Side-chain swaps in a minibinder for a Burkholderiales universal stress protein

Target, the universal stress protein: MYKKILVAVDGSHCSDLALDHAIGLAALCDADLQVVHVIDNGYLKYDMGYVDLTDLRAGLIKGGEELLAQAQEKAKARHVRCQTVMIDEIVALGDIAHQIRQLVESSAAELVVLGTHGRHGVSRLLLGSVAESLARQCPVPVLLVRAKDAT

Starting binder, 79 residues: SEVAKLSLDERIDLFMFLYYTLDALEEEGNFEEGKRDAREFFAENPQYNAFSSEFFRAKTVEELKEALLRLRRRLFANQ

Modelled complex:
């Protein structure tokens, strides 16, 4: 059914479950899996006058690299072909959904998989802002994965 | 001094939590949800308790945003 599946990860419990589902679907469909992590640079829209960003940015990049490496090892253990992408677009200012939509178009992904909530998302909301935006505007089917206990 | 007790990973974790809270307050303006999310975050991460008092003293959305901005600046100030 699907030949290429894109999954977004951010280290949250919801995104870990989404990754497991995406790997399972890729195995069933004999699809290529692409795992994306978007560095959230949206903090730049607030006053940063006394903040040295060097360590912050290095830490965000290192965390993303570790997250993607772990995802690739999970896919490898299931014999799923997997590529990883890290997006660090400063001018996006936290518009993570837009970055994912652009990747869907450029990669010809046929399904996007993500968790309903992000790492620090509000657990009482039905959907986090990225999931809601993709559900409204993504040009391909979106599979949203919800944890029963997101906290 | 309190910042020096946190590892780099912990400072980043707290900084990103504060950013996400600011972002939610700007878009939704829900003071009570912001306070609840903060209570959960600090309960799960007692190593950050030294930073919580200014946050919980806030009585308006504007005071909460100002407290969050001050806390963010402290985490990476004067590197």
């Amino acid at each position: 059914m699907y030949k290429k599946i894109l999954v977004a990860v951010d280290g949250s419990h919801c995104s870990d479950l989404a990754l497991d589902h995406a790997i399972g679907l890729a195995a069933l469909c004999d699809a290529d899996l692409q795992v994306v992590h978007v560095i959230d640079n949206g903090y730049l829209k607030y006053d940063m006058g006394y903040v040295d960003l060097t360590d912050l940015r290095a830490g965000l990049i290192k965390g993303g690299e570790e997250l993607l490496a772990q995802a690739q090892e999970k896919a490898k253990a299931r014999h799923v072909r997997c590529q990883t992408v890290m997006i660090d677009e400063i001018v996006a200012l936290g518009d993570i959904a837009h970055q994912i939509r652009q990747l869907v178009e450029s990669s010809a992904a046929e399904l996007v998989v993500l968790g309903t909530h992000g790492r620090h998302g509000v657990s009482r909301l039905l959907l986090g802002s990225v999931a809601e935006s993709l559900a409204r505007q993504c040009p391909v089917p979106v599979l949203l994965v919800r944890a029963k206990d997101a906290t | 001094s309190e910042v020096a007790k946190l590892s780099l990973d912990e400072r980043i974790d707290l900084f990103m939590f504060l950013y996400y809270t600011l972002d939610a307050l700007e878009e939704e303006g829900n003071f009570e949800e912001g306070k609840r999310d903060a209570r959960e975050f600090f309960a799960e991460n007692p190593q950050y308790n030294a930073f919580s008092s200014e946050f919980f003293r806030a009585k308006t959305v504007e005071e909460l945003k100002e407290a969050l901005l001050r806390l963010r600046r402290r985490l990476f100030a004067n590197q």

The site combines a largely hydrophobic target patch (Tyr43, Tyr46, Met48, Val51, Leu56, Leu60), the charged Asp40 and Lys45, and a loop carrying His120 and Arg124. Binder helix 1 makes most starting contacts, while helix 4 meets the patch and helix 2 approaches the loop. All structures and changes in binding described here are computed estimates, not measurements. Each trial modifies the working design, the best so far, and its swaps carry forward only where stated.

In trial 1, F15I+F76M is predicted to bind far worse than the starting design. Binder Phe15 (helix 1) originally rests against target Tyr43, Met48 and Leu56, and binder Phe76 (helix 4) shares that leucine. The variant cannot be placed reliably, suggesting that one or both rings anchor the binder.

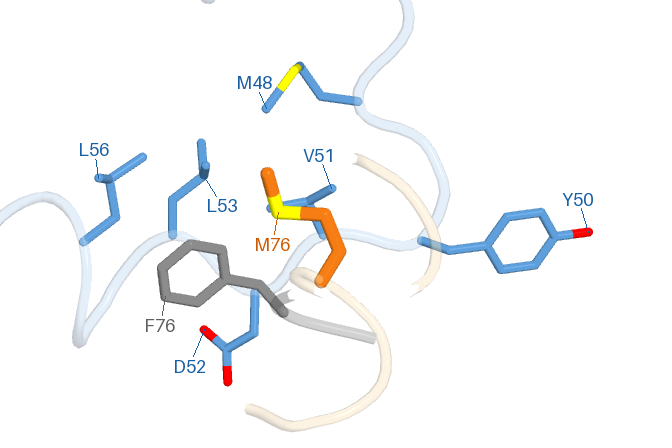
F76M overlaid on the earlier pose near target Met48, Leu53 and Leu56, with the old side chain gray, the new one orange and target residues blue. Throughout, dashed lines are the polar contacts of just the one model drawn; the text goes by what most predictions agree on, which may be fewer bonds.

If F15V+D37Y is made in trial 2, the binder is predicted to bind worse. Its small Val15 only grazes target Met48 and Leu56, and the binder shifts. New contacts from binder Tyr37 (helix 2) to target Val122 and Leu125 apparently do not compensate.

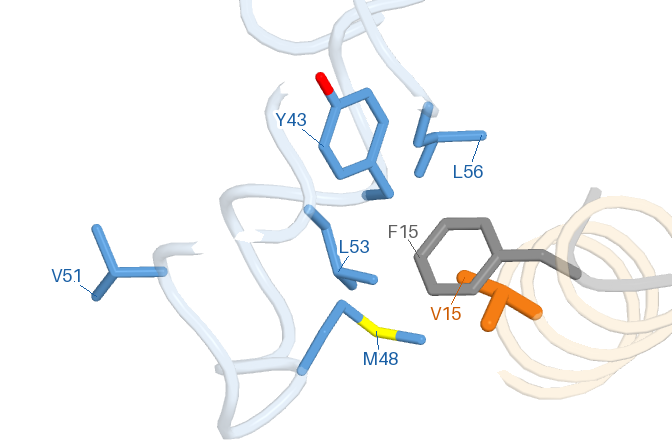
F15V beside target Tyr43, Met48 and Leu56.

Assuming the binder acquires E40H+E44N in trial 3, the complex is expected to be about as stable as before. Neither helix 2 position holds a lasting target contact before or after, which may explain the tolerance.

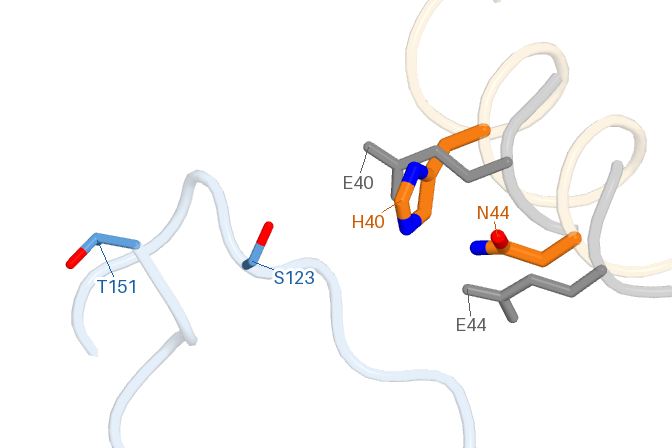
E40H+E44N with target Ser123 and Thr151.

In trial 4, Y19R+R36Q makes predicted binding far weaker. Binder Tyr19 (helix 1) hydrogen-bonds to target Asp40 and lies against target Gly42, Tyr43 and Tyr46, a niche that may suit a ring better than flexible arginine. Although R36Q removes a positive charge near target Arg124, no dependable binding arrangement emerges.

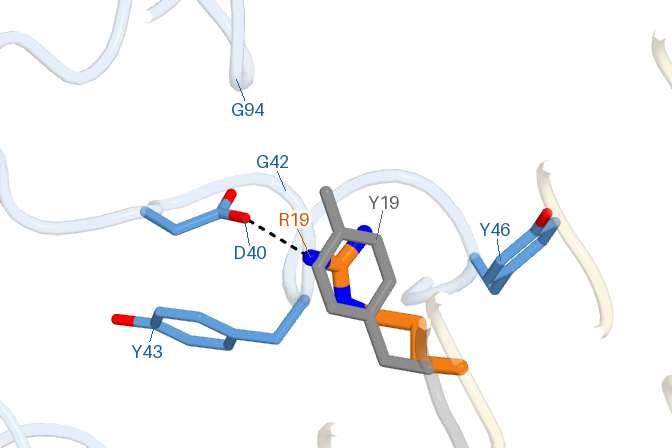
Y19R among target Asp40, Gly42, Tyr43 and Tyr46.

In trial 5, E27K+F31L improves predicted binding and joins the working design. Neither position, in helices 1 and 2 respectively, touches the target consistently before or after. The benefit may be indirect, as binder Phe15 gains contact with target Val51, and binder Glu33 with target Arg124.

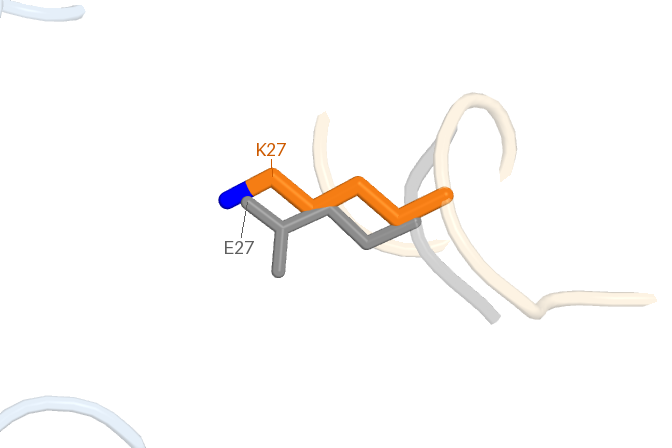
E27K, with no target residue near enough to draw.

Relative to the working design, Y19H+E26F+R36D in trial 6 is predicted to bind better, and it is kept. Binder His19 preserves ring packing but loses the bond to target Asp40, while binder Phe26 offers target Tyr46 an aromatic partner in place of glutamate. R36D plausibly relieves repulsion from target Arg124, though no swap can be credited alone.

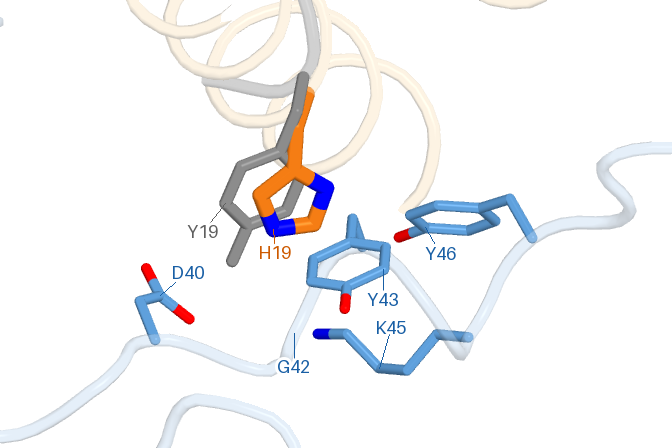
Y19H near target Asp40, Gly42, Tyr43 and Tyr46.

If E40S+R73K is made in trial 7, the binder is expected to bind about equally well. Its position 40 loses hydrogen bonds to target Ser123, while its Lys73 (helix 4) maintains packing against target Met48 and Val51 and adds a salt bridge to target Asp47. These changes may cancel.

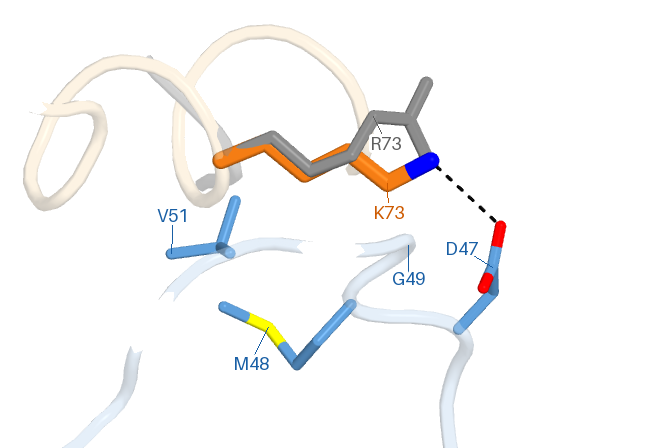
R73K beside target Asp47, Met48 and Val51.

With E40Y+R72A in trial 8, the modelled complex is less stable. Binder Arg72 (helix 4) hydrogen-bonds to the target backbone at Tyr43 and Tyr46 and leans on target Met48, whereas alanine scarcely reaches that methionine. The bonds to target Ser123 also disappear, but trial 7 tolerates that loss, which points tentatively to R72A.

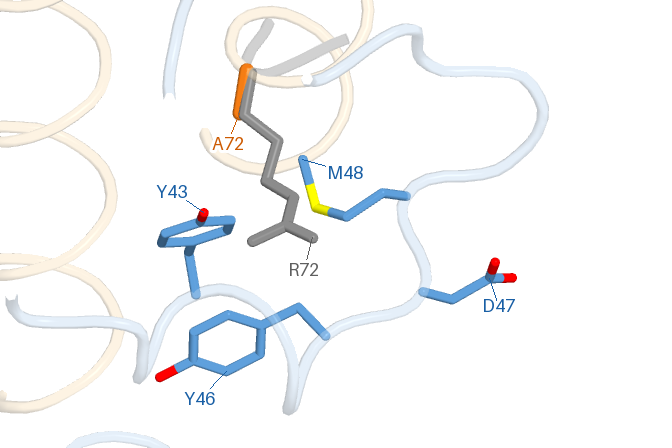
R72A near target Tyr43, Tyr46 and Met48.

In trial 9, E33W+R72F+N78H makes computed binding weaker. Binder Phe72 retains contact with target Met48 but loses target Tyr43 and Tyr46. Binder Trp33 meets target Arg124 more fully than glutamate does, to no net benefit, and binder loop position 78 stays off the interface.

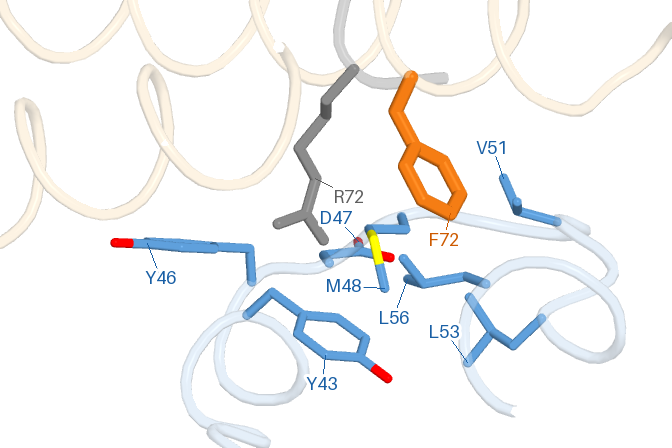
R72F with target Tyr43, Tyr46, Met48 and Leu56.

In trial 10, F41Y+N49R improves modelled binding and is carried forward. Direct contacts do not explain this: binder Tyr41 (helix 2) touches target His120 less than phenylalanine does, and binder position 49 (helix 3) has no regular partner. Elsewhere, binder Tyr20 gains contact with target Asp40, and binder Asp37 with target Arg124.

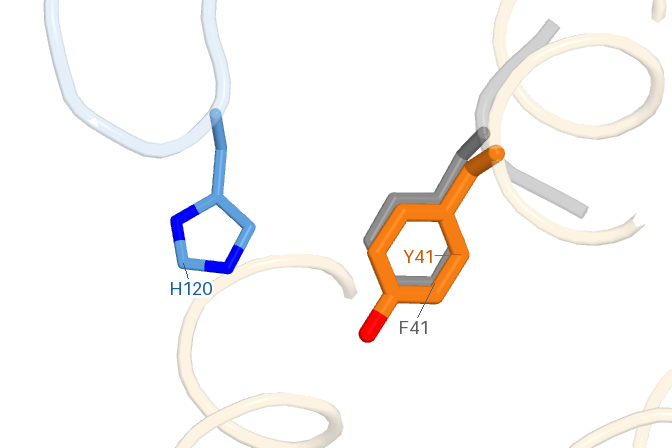
F41Y beside target His120.

Compared with the working design, F15L+R72I in trial 11 is expected to bind worse. Binder Leu15 reaches the same target residues as phenylalanine, but without a broad, flat face. Binder Ile72 trades backbone hydrogen bonds for contact with target Met48. Either branched side chain may fit less well.

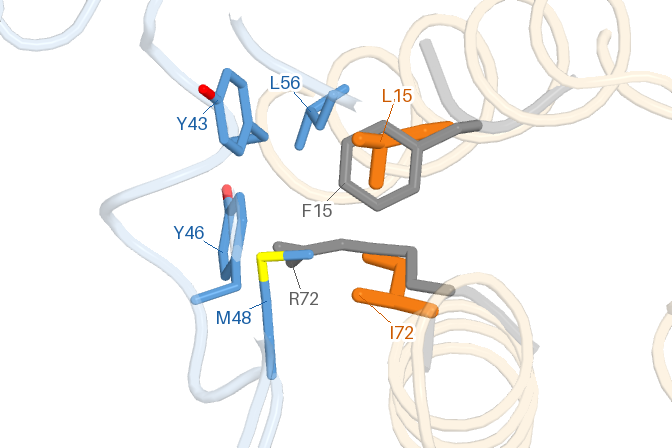
F15L+R72I near target Tyr43, Tyr46, Met48 and Leu56.

If F15V+M16S+R72F is made in trial 12, the binder is predicted to bind worse. Its Val15 gives up target Tyr43 and Met48, which its Phe72 now touches, and its position 16 exchanges contact with target Asp40 for a hydrogen bond to target His120. A ring on helix 4 seemingly cannot offset these helix 1 changes.

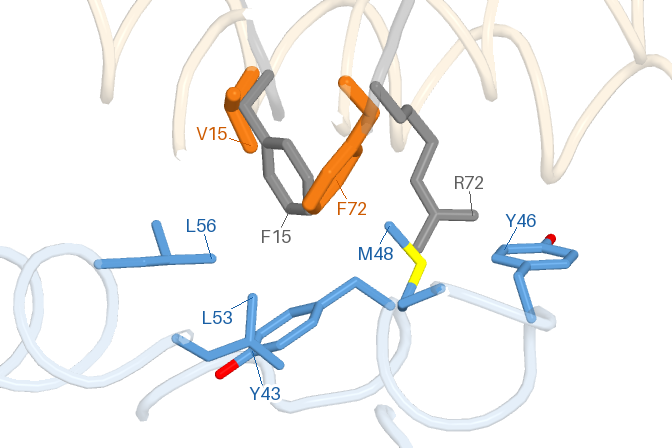
F15V+R72F among target Tyr43, Met48 and Leu56.

Assuming the binder acquires E33W+D37Y in trial 13, the complex is expected to be far less stable. Binder Glu33 and Asp37 both form salt bridges with target Arg124. The tryptophan instead brushes target Leu125 and the tyrosine engages target His120 and Val122, apparently poor substitutes for charge pairing.

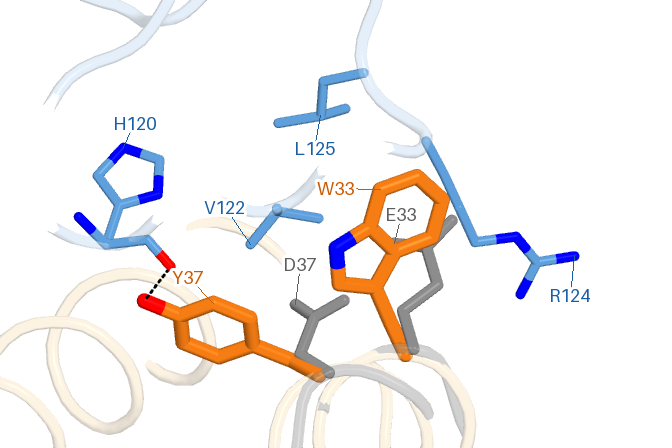
E33W+D37Y with target His120, Val122, Arg124 and Leu125.

In trial 14, H19Y+K27E+Y41F makes predicted binding much weaker. These reversions restore the bond from binder Tyr19 to target Asp40 and remove a positive charge near target Lys45, both seemingly helpful. However, binder Phe15 and Arg73 lose target Met48, and the arginine also loses target Val51, which may matter more.

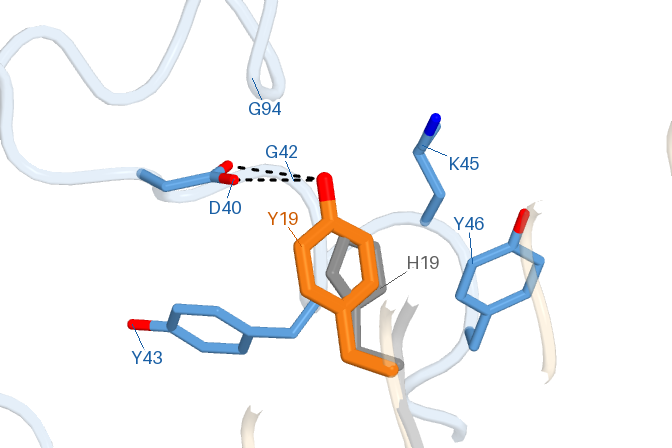
H19Y near target Asp40, Tyr43, Lys45 and Tyr46.

In trial 15, H19Y+Y41T+R72F greatly weakens computed binding. Binder Tyr19 again bonds to target Asp40, but binder Phe72 holds only target Met48. Binder Thr41 and Asp13 both lose touch with target His120, so a looser hold on that loop may contribute.

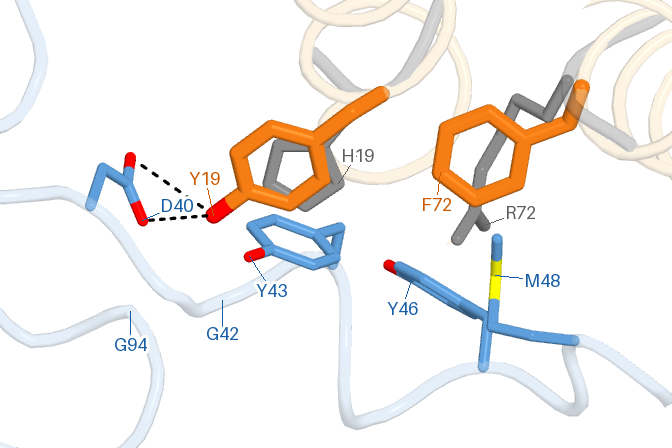
H19Y+R72F beside target Asp40, Tyr43, Tyr46 and Met48.

Relative to the working design, D23V+R72Y in trial 16 is expected to bind far worse. Binder Asp23 (helix 1) forms a salt bridge with target Lys45 and a hydrogen bond with target Tyr46, neither possible for valine. Binder Tyr72 spreads across target Met48, Val51, Leu53 and Leu56, yet this added packing does not rescue the pair.

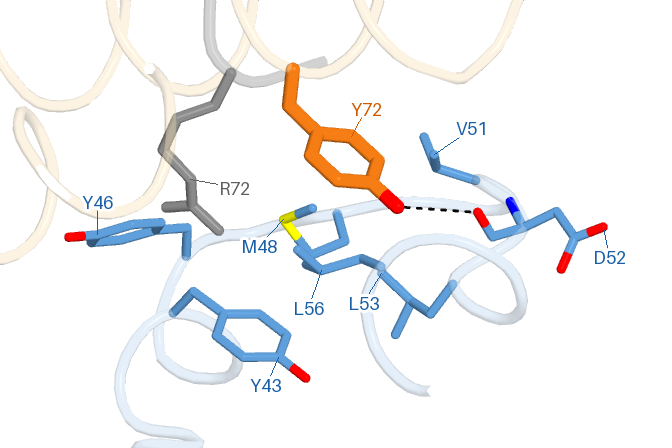
R72Y among target Met48, Val51, Asp52, Leu53 and Leu56.

If I12V+L22F+E33N is made in trial 17, the binder is predicted to bind about as well. On binder helix 1, Val12 exchanges target Leu56 for Leu60, and Phe22 inherits leucine's contact with target Tyr46. Binder Asn33 still touches target Arg124 without a salt bridge, suggesting that this particular bridge is dispensable.

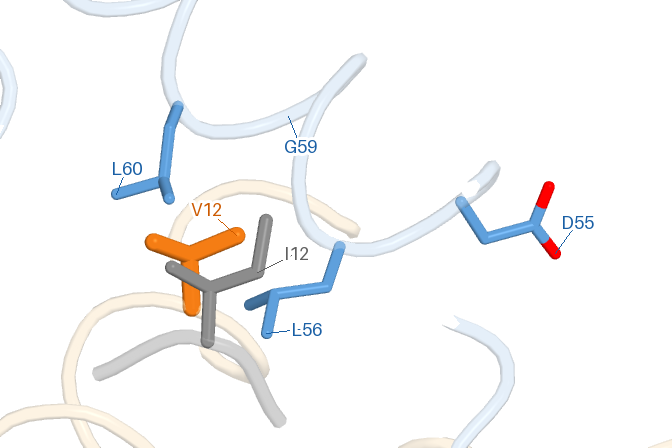
I12V near target Leu56, Gly59 and Leu60.

With F15L+F76L in trial 18, the modelled complex is much less stable. Binder Leu15 keeps target Leu56 but loses target Tyr43 and Met48, while binder position 76 moves from target Asp55 and Leu56 to Leu53. As in trial 1, aliphatic side chains seem unable to replace the two rings.

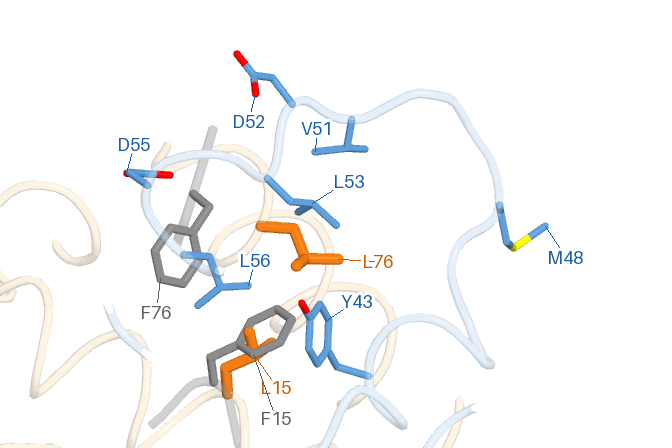
F15L+F76L with target Tyr43, Met48, Leu53 and Leu56.

In trial 19, H19Y+R72M improves predicted binding and is retained. Binder Tyr19 regains its bond to target Asp40, binder Met72 gives up backbone bonds to lie against target Met48, and binder Arg73 gains a salt bridge to target Asp47. Lost arginine hydrogen bonds therefore cannot alone explain the earlier setbacks at position 72, where flexible, unbranched methionine may simply fit better. H19Y also appears in two unfavorable trials, so the gain can be assigned only to the pair.

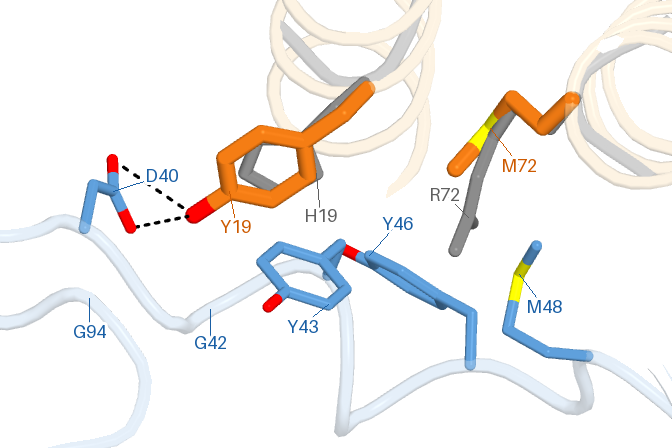
H19Y+R72M near target Asp40, Tyr43, Tyr46 and Met48.

The trial 19 design is the best overall and is predicted to bind far better than the start. It carries E26F+E27K+F31L+R36D+F41Y+N49R+R72M, with binder position 19 back at tyrosine.

Final binder: SEVAKLSLDERIDLFMFLYYTLDALFKEGNLEEGKDDAREYFAENPQYRAFSSEFFRAKTVEELKEALLRLMRRLFANQ

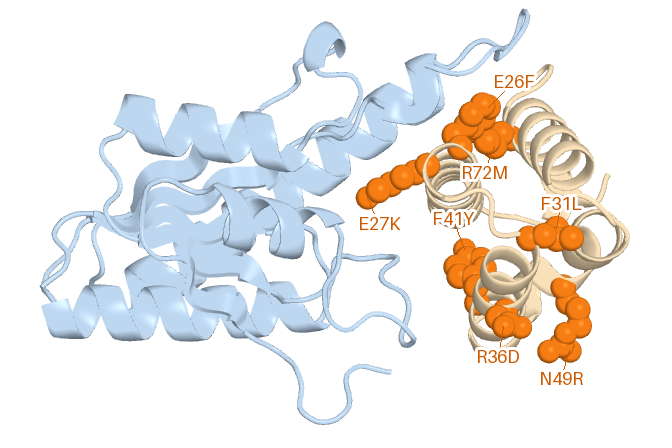
The whole final complex, with the target pale blue, the binder pale orange and side chains that differ from the start as orange spheres.

The predictions favor an aromatic center to the interface: binder Phe15 and Phe76 against the patch around target Met48 and Leu56, and tyrosine or histidine at binder position 19, depending on the accompanying swaps. Hydrophobic side chains at binder positions 12, 22 and 26 extend this surface, and a long, flexible methionine or arginine suits position 72. Around this center, the predictions favor binder Asp23 facing target Lys45 and an acidic helix 2, notably Asp37, facing target Arg124, with binder Asp13 and Tyr41 beside target His120.

They disfavor aliphatic replacements for the binder's central rings, arginine at position 19, valine at 23, bulky aromatics at 33 and 37, and alanine, isoleucine or aromatics at 72. Because every trial combines swaps, each single-position preference remains an inference.